Recognition of a DUF6922 domain by a helical minibinder

A protein surface that mixes hydrocarbon with charge poses a double problem: a partner must cover the nonpolar groups closely without stranding the charged ones away from water. The DUF6922 domain-containing protein of Candidatus Berkelbacteria presents such a surface, formed mostly by helices, and its partner here is a 78-residue minibinder. Nothing here was measured; all structures and effects on binding come from a predictive model.

Target sequence: MKRISKIHLEQGDNPVMPSYLKRYFWDIDFSKLDPDKYSTYVIERILDLGDVDAIKWLFDKYSKYEIKETVKNTRRLSKKSLNYWLIVLDLEPWRQQALARKQNAIWNY

Starting binder sequence: MSKYEEAKKLYEETVEKAKKSGDLKEITKLFAKLFRKIDNLIDEVANAKKFDKEEYKRLLDLFIYASMVFAEFLEKNQ

Co-folded model of the target and the binder:
């Protein structure tokens, strides 16, 4: 786990995202992250890196439909996460299409 | 029987069958069937004329918990 800088933690909480999620968004200003505007980005990051509490928040925050659509169209989940969530979300009909997108995203070996 | 209780009963049966199986393909099929059932029940609650938020949250919690249990079976059988 990457060390969370003091600056990110002290620059204010996000008004709608719990502070324990900040560790997953270390590359941006978490206080300004709008989960409604950047839903695909938030969903992908948490499905890929999130712990149990982060995943529970994700499914409480977003509809199952939104999460499924993100998985069906993603190019950014790791192959391991993509395979896992295709099973868990019952998206096997989209498996070949989703894996083909990973192949075309250069290297995912 | 509530939708949650129906799902929990199937979850318990699924875990018991998975423990007795040594075959990852069989375990995956068992959990896939469980996830499909819970997914359908969540959709029924979400589309009901009167939305029962508590039932929805209980079903979603079970879905996430079941996915974690499935991940444990995958790790043990790889």

Each step mutates the binder and compares the variant with the reference, the best design so far. The starting design, which the model cannot place reliably on the target, is the first reference.

The first step is S67A, in binder helix 3, where the serine has no dependable contacts to describe. Taken on its own, S67A appears to favor predicted binding greatly, and the variant becomes the reference. Ala67 rests against target Val88 and makes a backbone hydrogen bond to target Tyr84. A methyl group probably suits this nonpolar spot better than a hydroxyl, which is costly to bury.

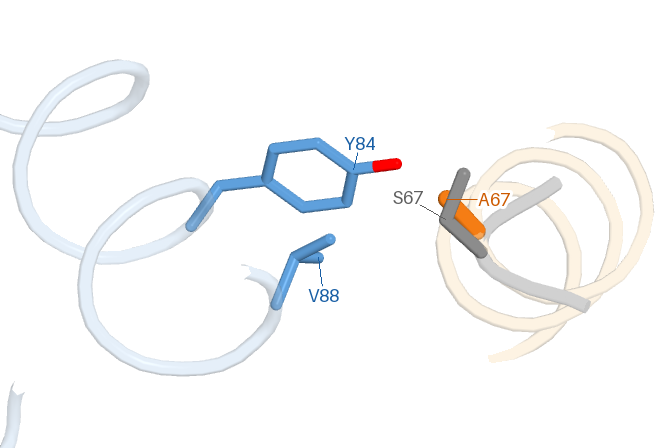
S67A beside target Tyr84 and Val88, with the old side chain gray, the new one orange and target residues blue. Dashes in these pictures mark polar contacts in a single prediction; the text follows the consensus of the predictions, so the two can differ.

A67L enlarges that alanine beside target Tyr84 and Val88. The variant's predicted affinity decreases sharply. Leucine keeps the hydrogen bond and packs against target Tyr84, Trp85 and Val88, but the added contact likely reflects crowding.

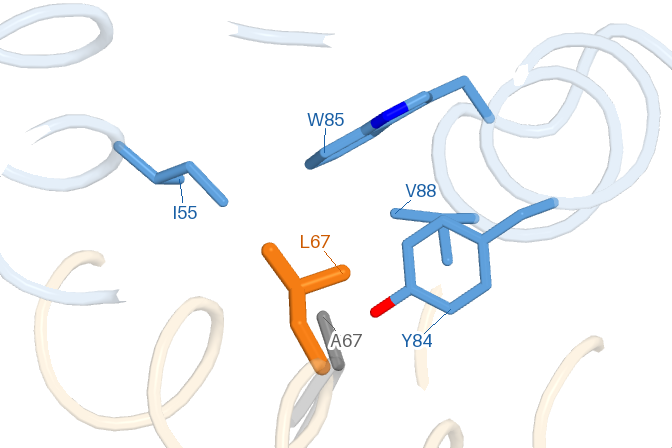
A67L with target Ile55, Tyr84, Trp85 and Val88.

M68Q alters the neighboring methionine, which lies against target Val52. The computed consequence for complex formation is a large loss. Glutamine still reaches Val52, but its polar amide is presumably a poor partner for hydrocarbon.

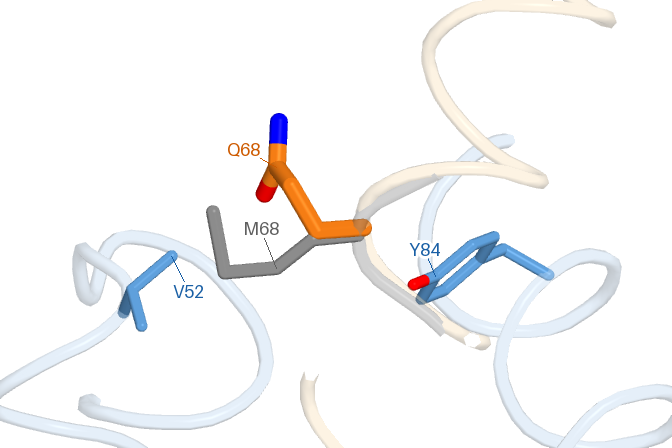
M68Q with target Val52 and Tyr84.

The next step combines F35Y, A67F and M68V. Phe35, in binder helix 2, covers target Ile87 and Val88, while Ala67 and Met68 meet target Val88 and Val52 respectively. If all three are introduced, the model's verdict is severe impairment. No reliable pose remains. A ring at position 67 would fit the crowding seen with leucine, though the mutations cannot be separated.

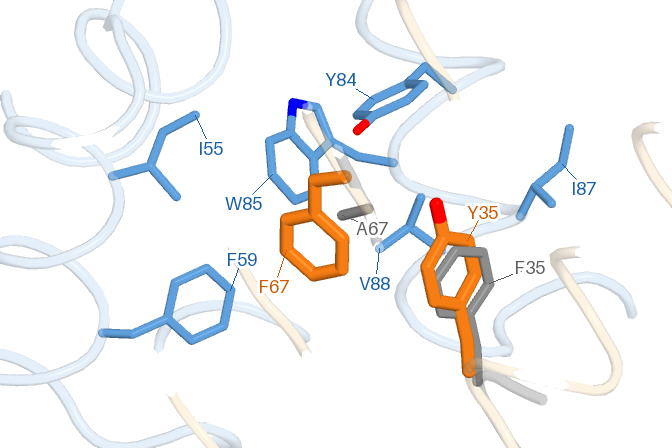
A67F and F35Y with target residues including Tyr84, Trp85, Ile87 and Val88.

M68F again replaces the methionine on target Val52. For M68F, predicted binding is higher, and this variant becomes the reference. The ring lies across target Asp51, Val52 and Ile55, suggesting that this edge of the site rewards a broad nonpolar face.

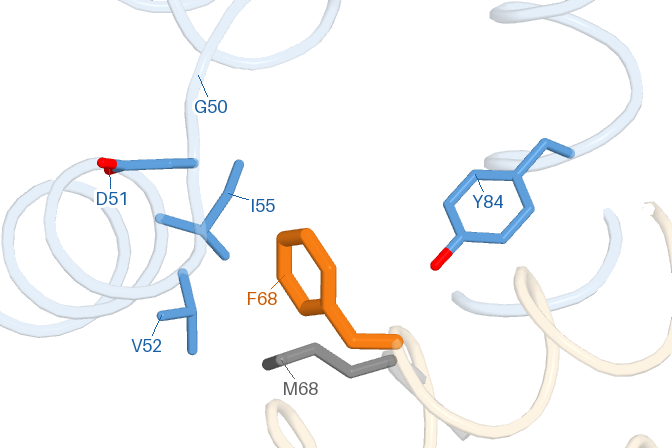
M68F with target Asp51, Val52 and Ile55.

D39I, F68Y and F70W follow together. Binder Asp39 forms salt bridges with target Lys64 and Lys68 and a backbone hydrogen bond to Lys64; Phe68 covers the target's Val52 patch, and Phe70 meets target Tyr84, Ile87 and Val88. Taken together, they appear to disfavor modelled binding strongly. The model can no longer settle on a pose. The lost charge or either enlarged ring could be responsible.

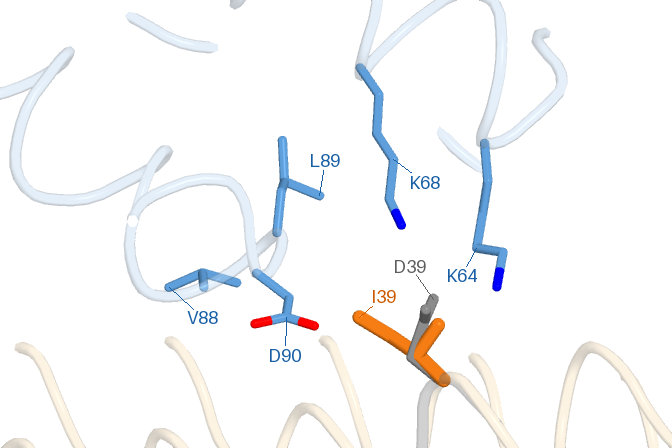
D39I laid onto the reference pose, with target Lys64, Lys68 and Asp90.

I64M changes a binder isoleucine seated against target Ile55, Lys56 and Phe59. The variant's predicted affinity falls steeply. Methionine no longer reaches Lys56, and binder Phe68 loses target Asp51. The branched, stiffer isoleucine may fill this space better than a flexible chain.

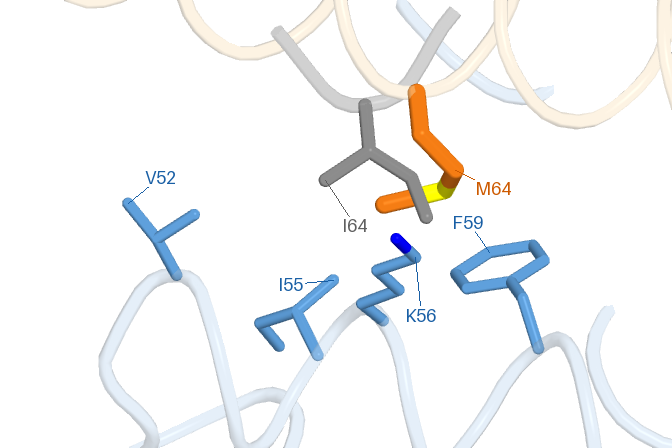
I64M with target Val52, Ile55, Lys56 and Phe59.

D43P, F68M and L74Q affect, in order, a salt bridge to target Lys64, the ring over target Val52, and a leucine that grazes target Tyr84. The computed result for the complex is a large loss. Pro43 makes no lasting contact, Met68 retains only Val52, Gln74 stays marginal, and binder Asp39 loses its backbone hydrogen bond. Methionine has already ranked below phenylalanine at 68, and proline may also distort helix 2.

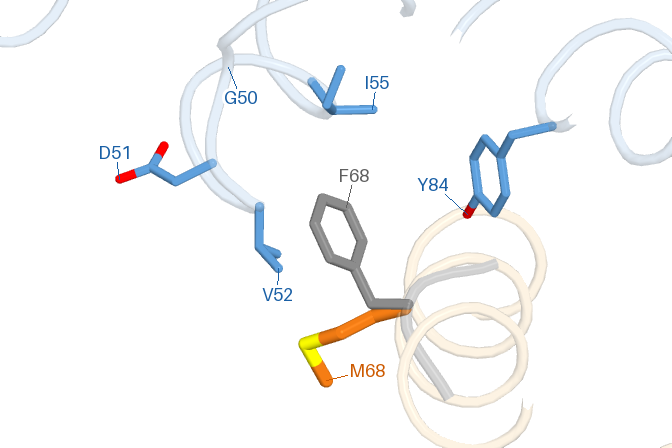
F68M with target Asp51, Val52 and Ile55.

K37N replaces a helix 2 lysine that has no persistent target contact. If it is introduced, the predicted verdict is essentially no change, and the reference stands. Asparagine likewise stays clear of the target, which probably explains the indifference.

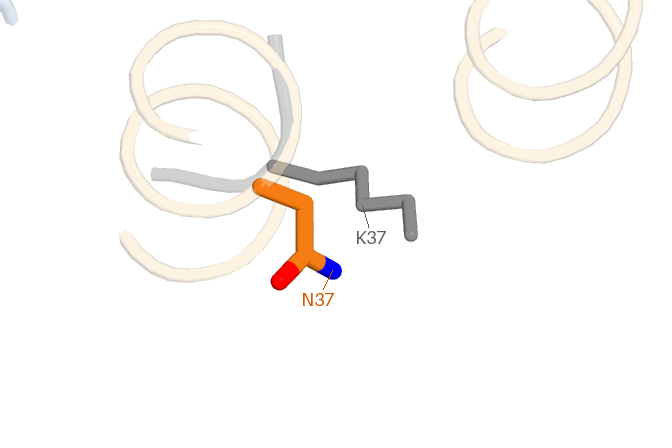
K37N, with no target residue near enough to be drawn.

L60F alters the binder leucine resting on target Phe59. For L60F, predicted binding is far lower. The variant has no dependable pose, so there are no new contacts to examine; the ring may simply be too bulky.

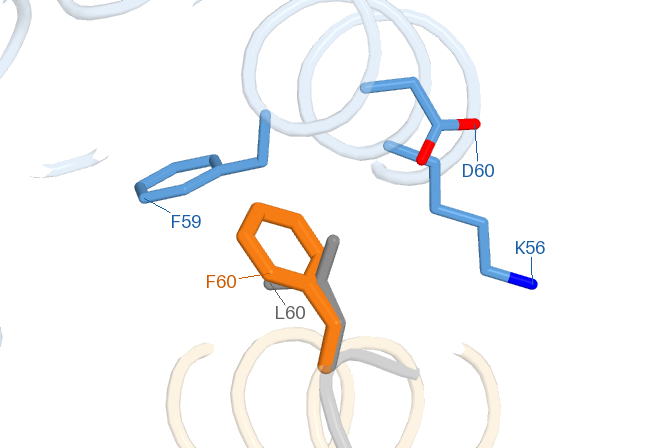
L60F laid onto the reference pose, with target Lys56, Phe59 and Asp60.

R36F replaces the binder arginine that lies against target Asp90 and forms a salt bridge with it. Taken on its own, R36F appears to disfavor computed binding strongly. Phenylalanine only brushes Asp90 and cannot pair with its charge, which is the likely cost.

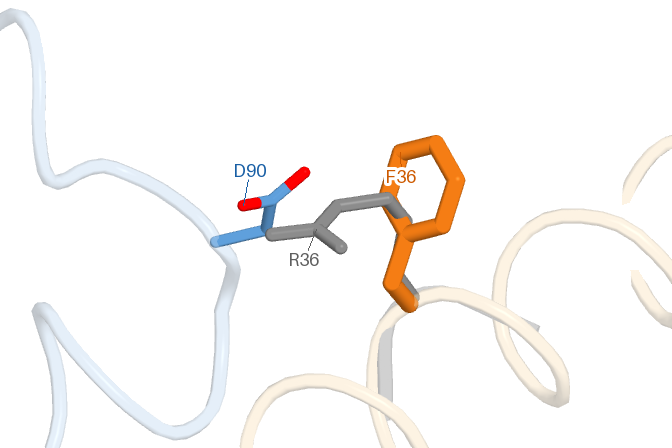
R36F with target Asp90.

A67V returns to the alanine beside target Tyr84 and Val88. The variant's predicted affinity decreases greatly. Like leucine, valine adds packing against target Tyr84 and Trp85, but binder Asp39 loses its backbone hydrogen bond and binder Phe63 leaves target Leu89. Even this modest enlargement seems to push the partners apart.

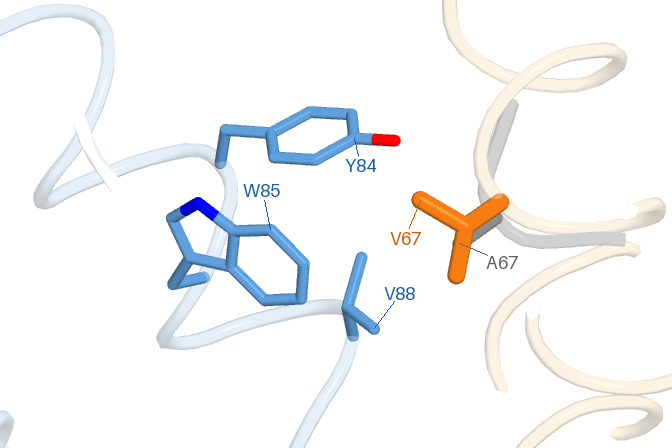
A67V with target Tyr84, Trp85 and Val88.

L60N, F70M and A71L change binder residues that meet, respectively, target Phe59, the patch of Tyr84, Ile87 and Val88, and Tyr84 alone. The modelled consequence is a large loss of binding. Asn60 leaves the interface, Met70 gives up Val88, and Leu71 stays on Tyr84. Binder Glu75 gains a salt bridge to target Lys80, but the Asp43 bridge and Asp39 hydrogen bond to target Lys64 disappear. The binder seems to shift, with no single mutation identifiable as the cause.

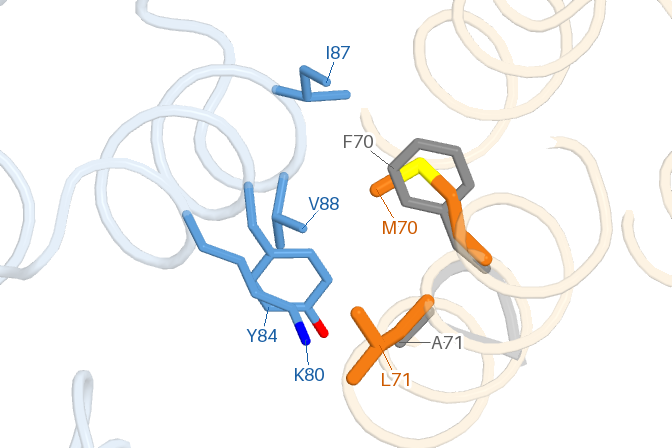
F70M and A71L with target Lys80, Tyr84, Ile87 and Val88.

K37N, Y56K and F63M come next. Binder Lys37 and Tyr56 have no lasting target contacts, whereas Phe63 touches target Phe59, Val88 and Leu89. With all three introduced, the predicted verdict is improvement, and the new reference carries them forward. Asn37 and Lys56 remain off the interface and Met63 keeps only Phe59. Binder Asp39 now touches target Asp90, while binder Thr28 leaves target Ile87. These contacts do not explain the gain. K37N was neutral alone, which points tentatively to the other two.

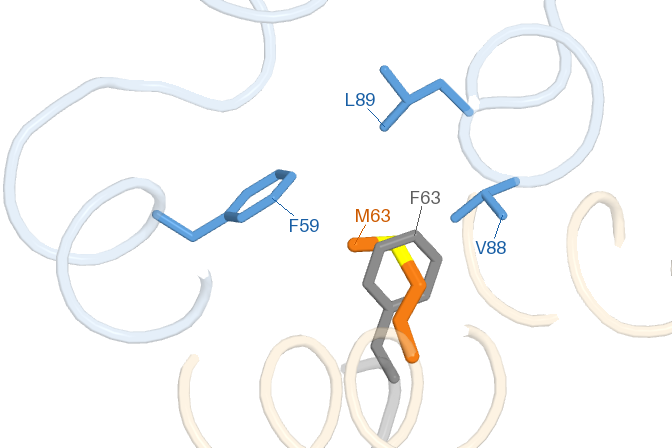
F63M with target Phe59, Val88 and Leu89.

R36K exchanges the arginine paired with target Asp90. For R36K, predicted binding is steady, and the reference is kept. Lysine preserves both packing and salt bridge. Set beside R36F, this suggests that positive charge is what the position needs.

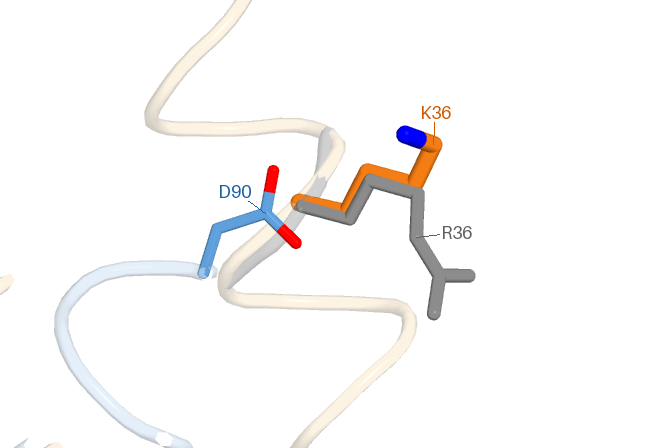
R36K with target Asp90.

A32R replaces a helix 2 alanine that only skims target Ile87. Taken on its own, it appears binding-neutral in the model and is not retained. Arg32 forms a salt bridge with target Glu92, but a peripheral ion pair may barely repay the cost of ordering a long side chain.

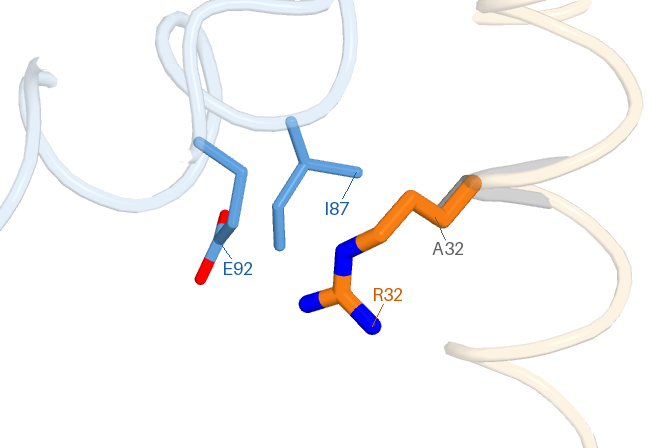
A32R with target Ile87 and Glu92.

F35M, D39E and M63F alter the ring on target Ile87 and Val88, the aspartate bridging target Lys64 and Lys68, and the methionine on target Phe59. The variant's predicted affinity is maintained, leaving the reference in place. Met35 keeps only Val88. Glu39 retains both salt bridges, losing the backbone hydrogen bond but also the like-charge approach to target Asp90. Phe63 regains target Val88 and Leu89. Gains and losses may cancel.

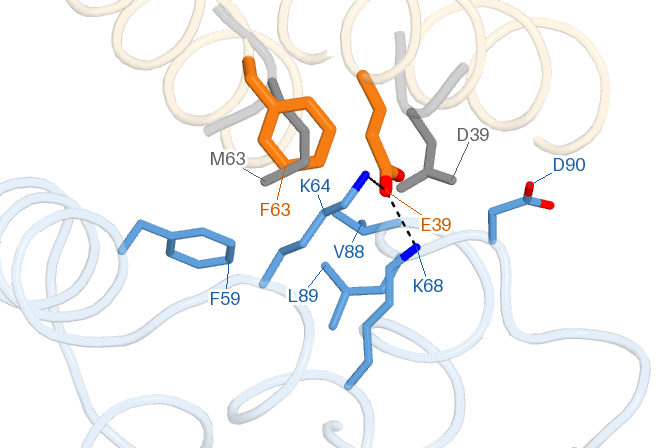
D39E and M63F with target Phe59, Lys64, Lys68, Val88, Leu89 and Asp90.

A32Q, A67S and L74W change binder residues that skim target Ile87, rest on target Val88 and graze target Tyr84, respectively. The computed consequence for the complex is a loss. Gln32 hydrogen bonds to target Glu92, Ser67 adds a hydrogen bond to Tyr84, and Trp74 brushes target Asn83. The first step makes serine a suspect, although it is not isolated here.

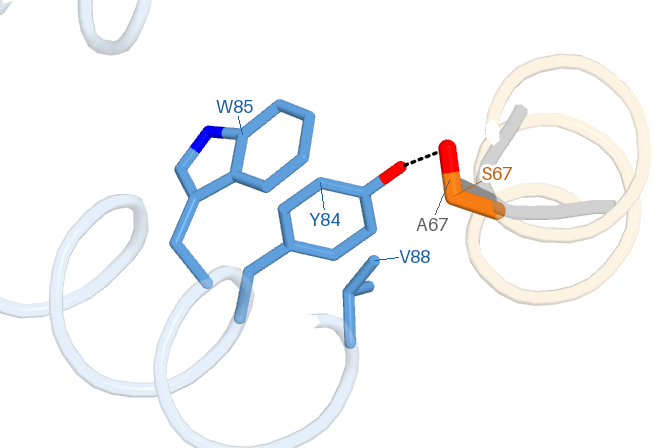
A67S with target Tyr84, Trp85 and Val88.

The best design overall carries K37N, Y56K, F63M, S67A and M68F. Its predicted binding far exceeds that of the start, and its interface is modelled with confidence.

Final binder sequence: MSKYEEAKKLYEETVEKAKKSGDLKEITKLFAKLFRNIDNLIDEVANAKKFDKEEKKRLLDLMIYAAFVFAEFLEKNQ

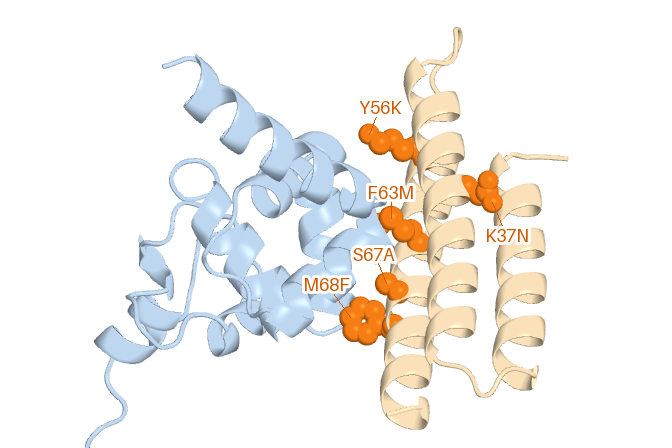
The final complex, with the target pale blue, the binder pale orange and side chains that differ from the start as orange spheres.

The predictions favor a closely fitted nonpolar face on binder helix 3: alanine at 67 against target Tyr84 and Val88, phenylalanine at 68 over target Val52 and Ile55, isoleucine at 64 on target Ile55 and Phe59, and leucine at 60 on Phe59. Binder Phe35, Met63, Phe70 and Ala71 complete this face, though none was varied alone. On helix 2 they favor arginine or lysine at 36 opposite target Asp90. Acidic residues at 39 and 43 pair with target Lys64, and the former also with target Lys68, though their importance rests on combined mutations. The changes to avoid are a larger or polar side chain at 67, a polar amide at 68, methionine at 64, phenylalanine at 60 and loss of the charge at 36.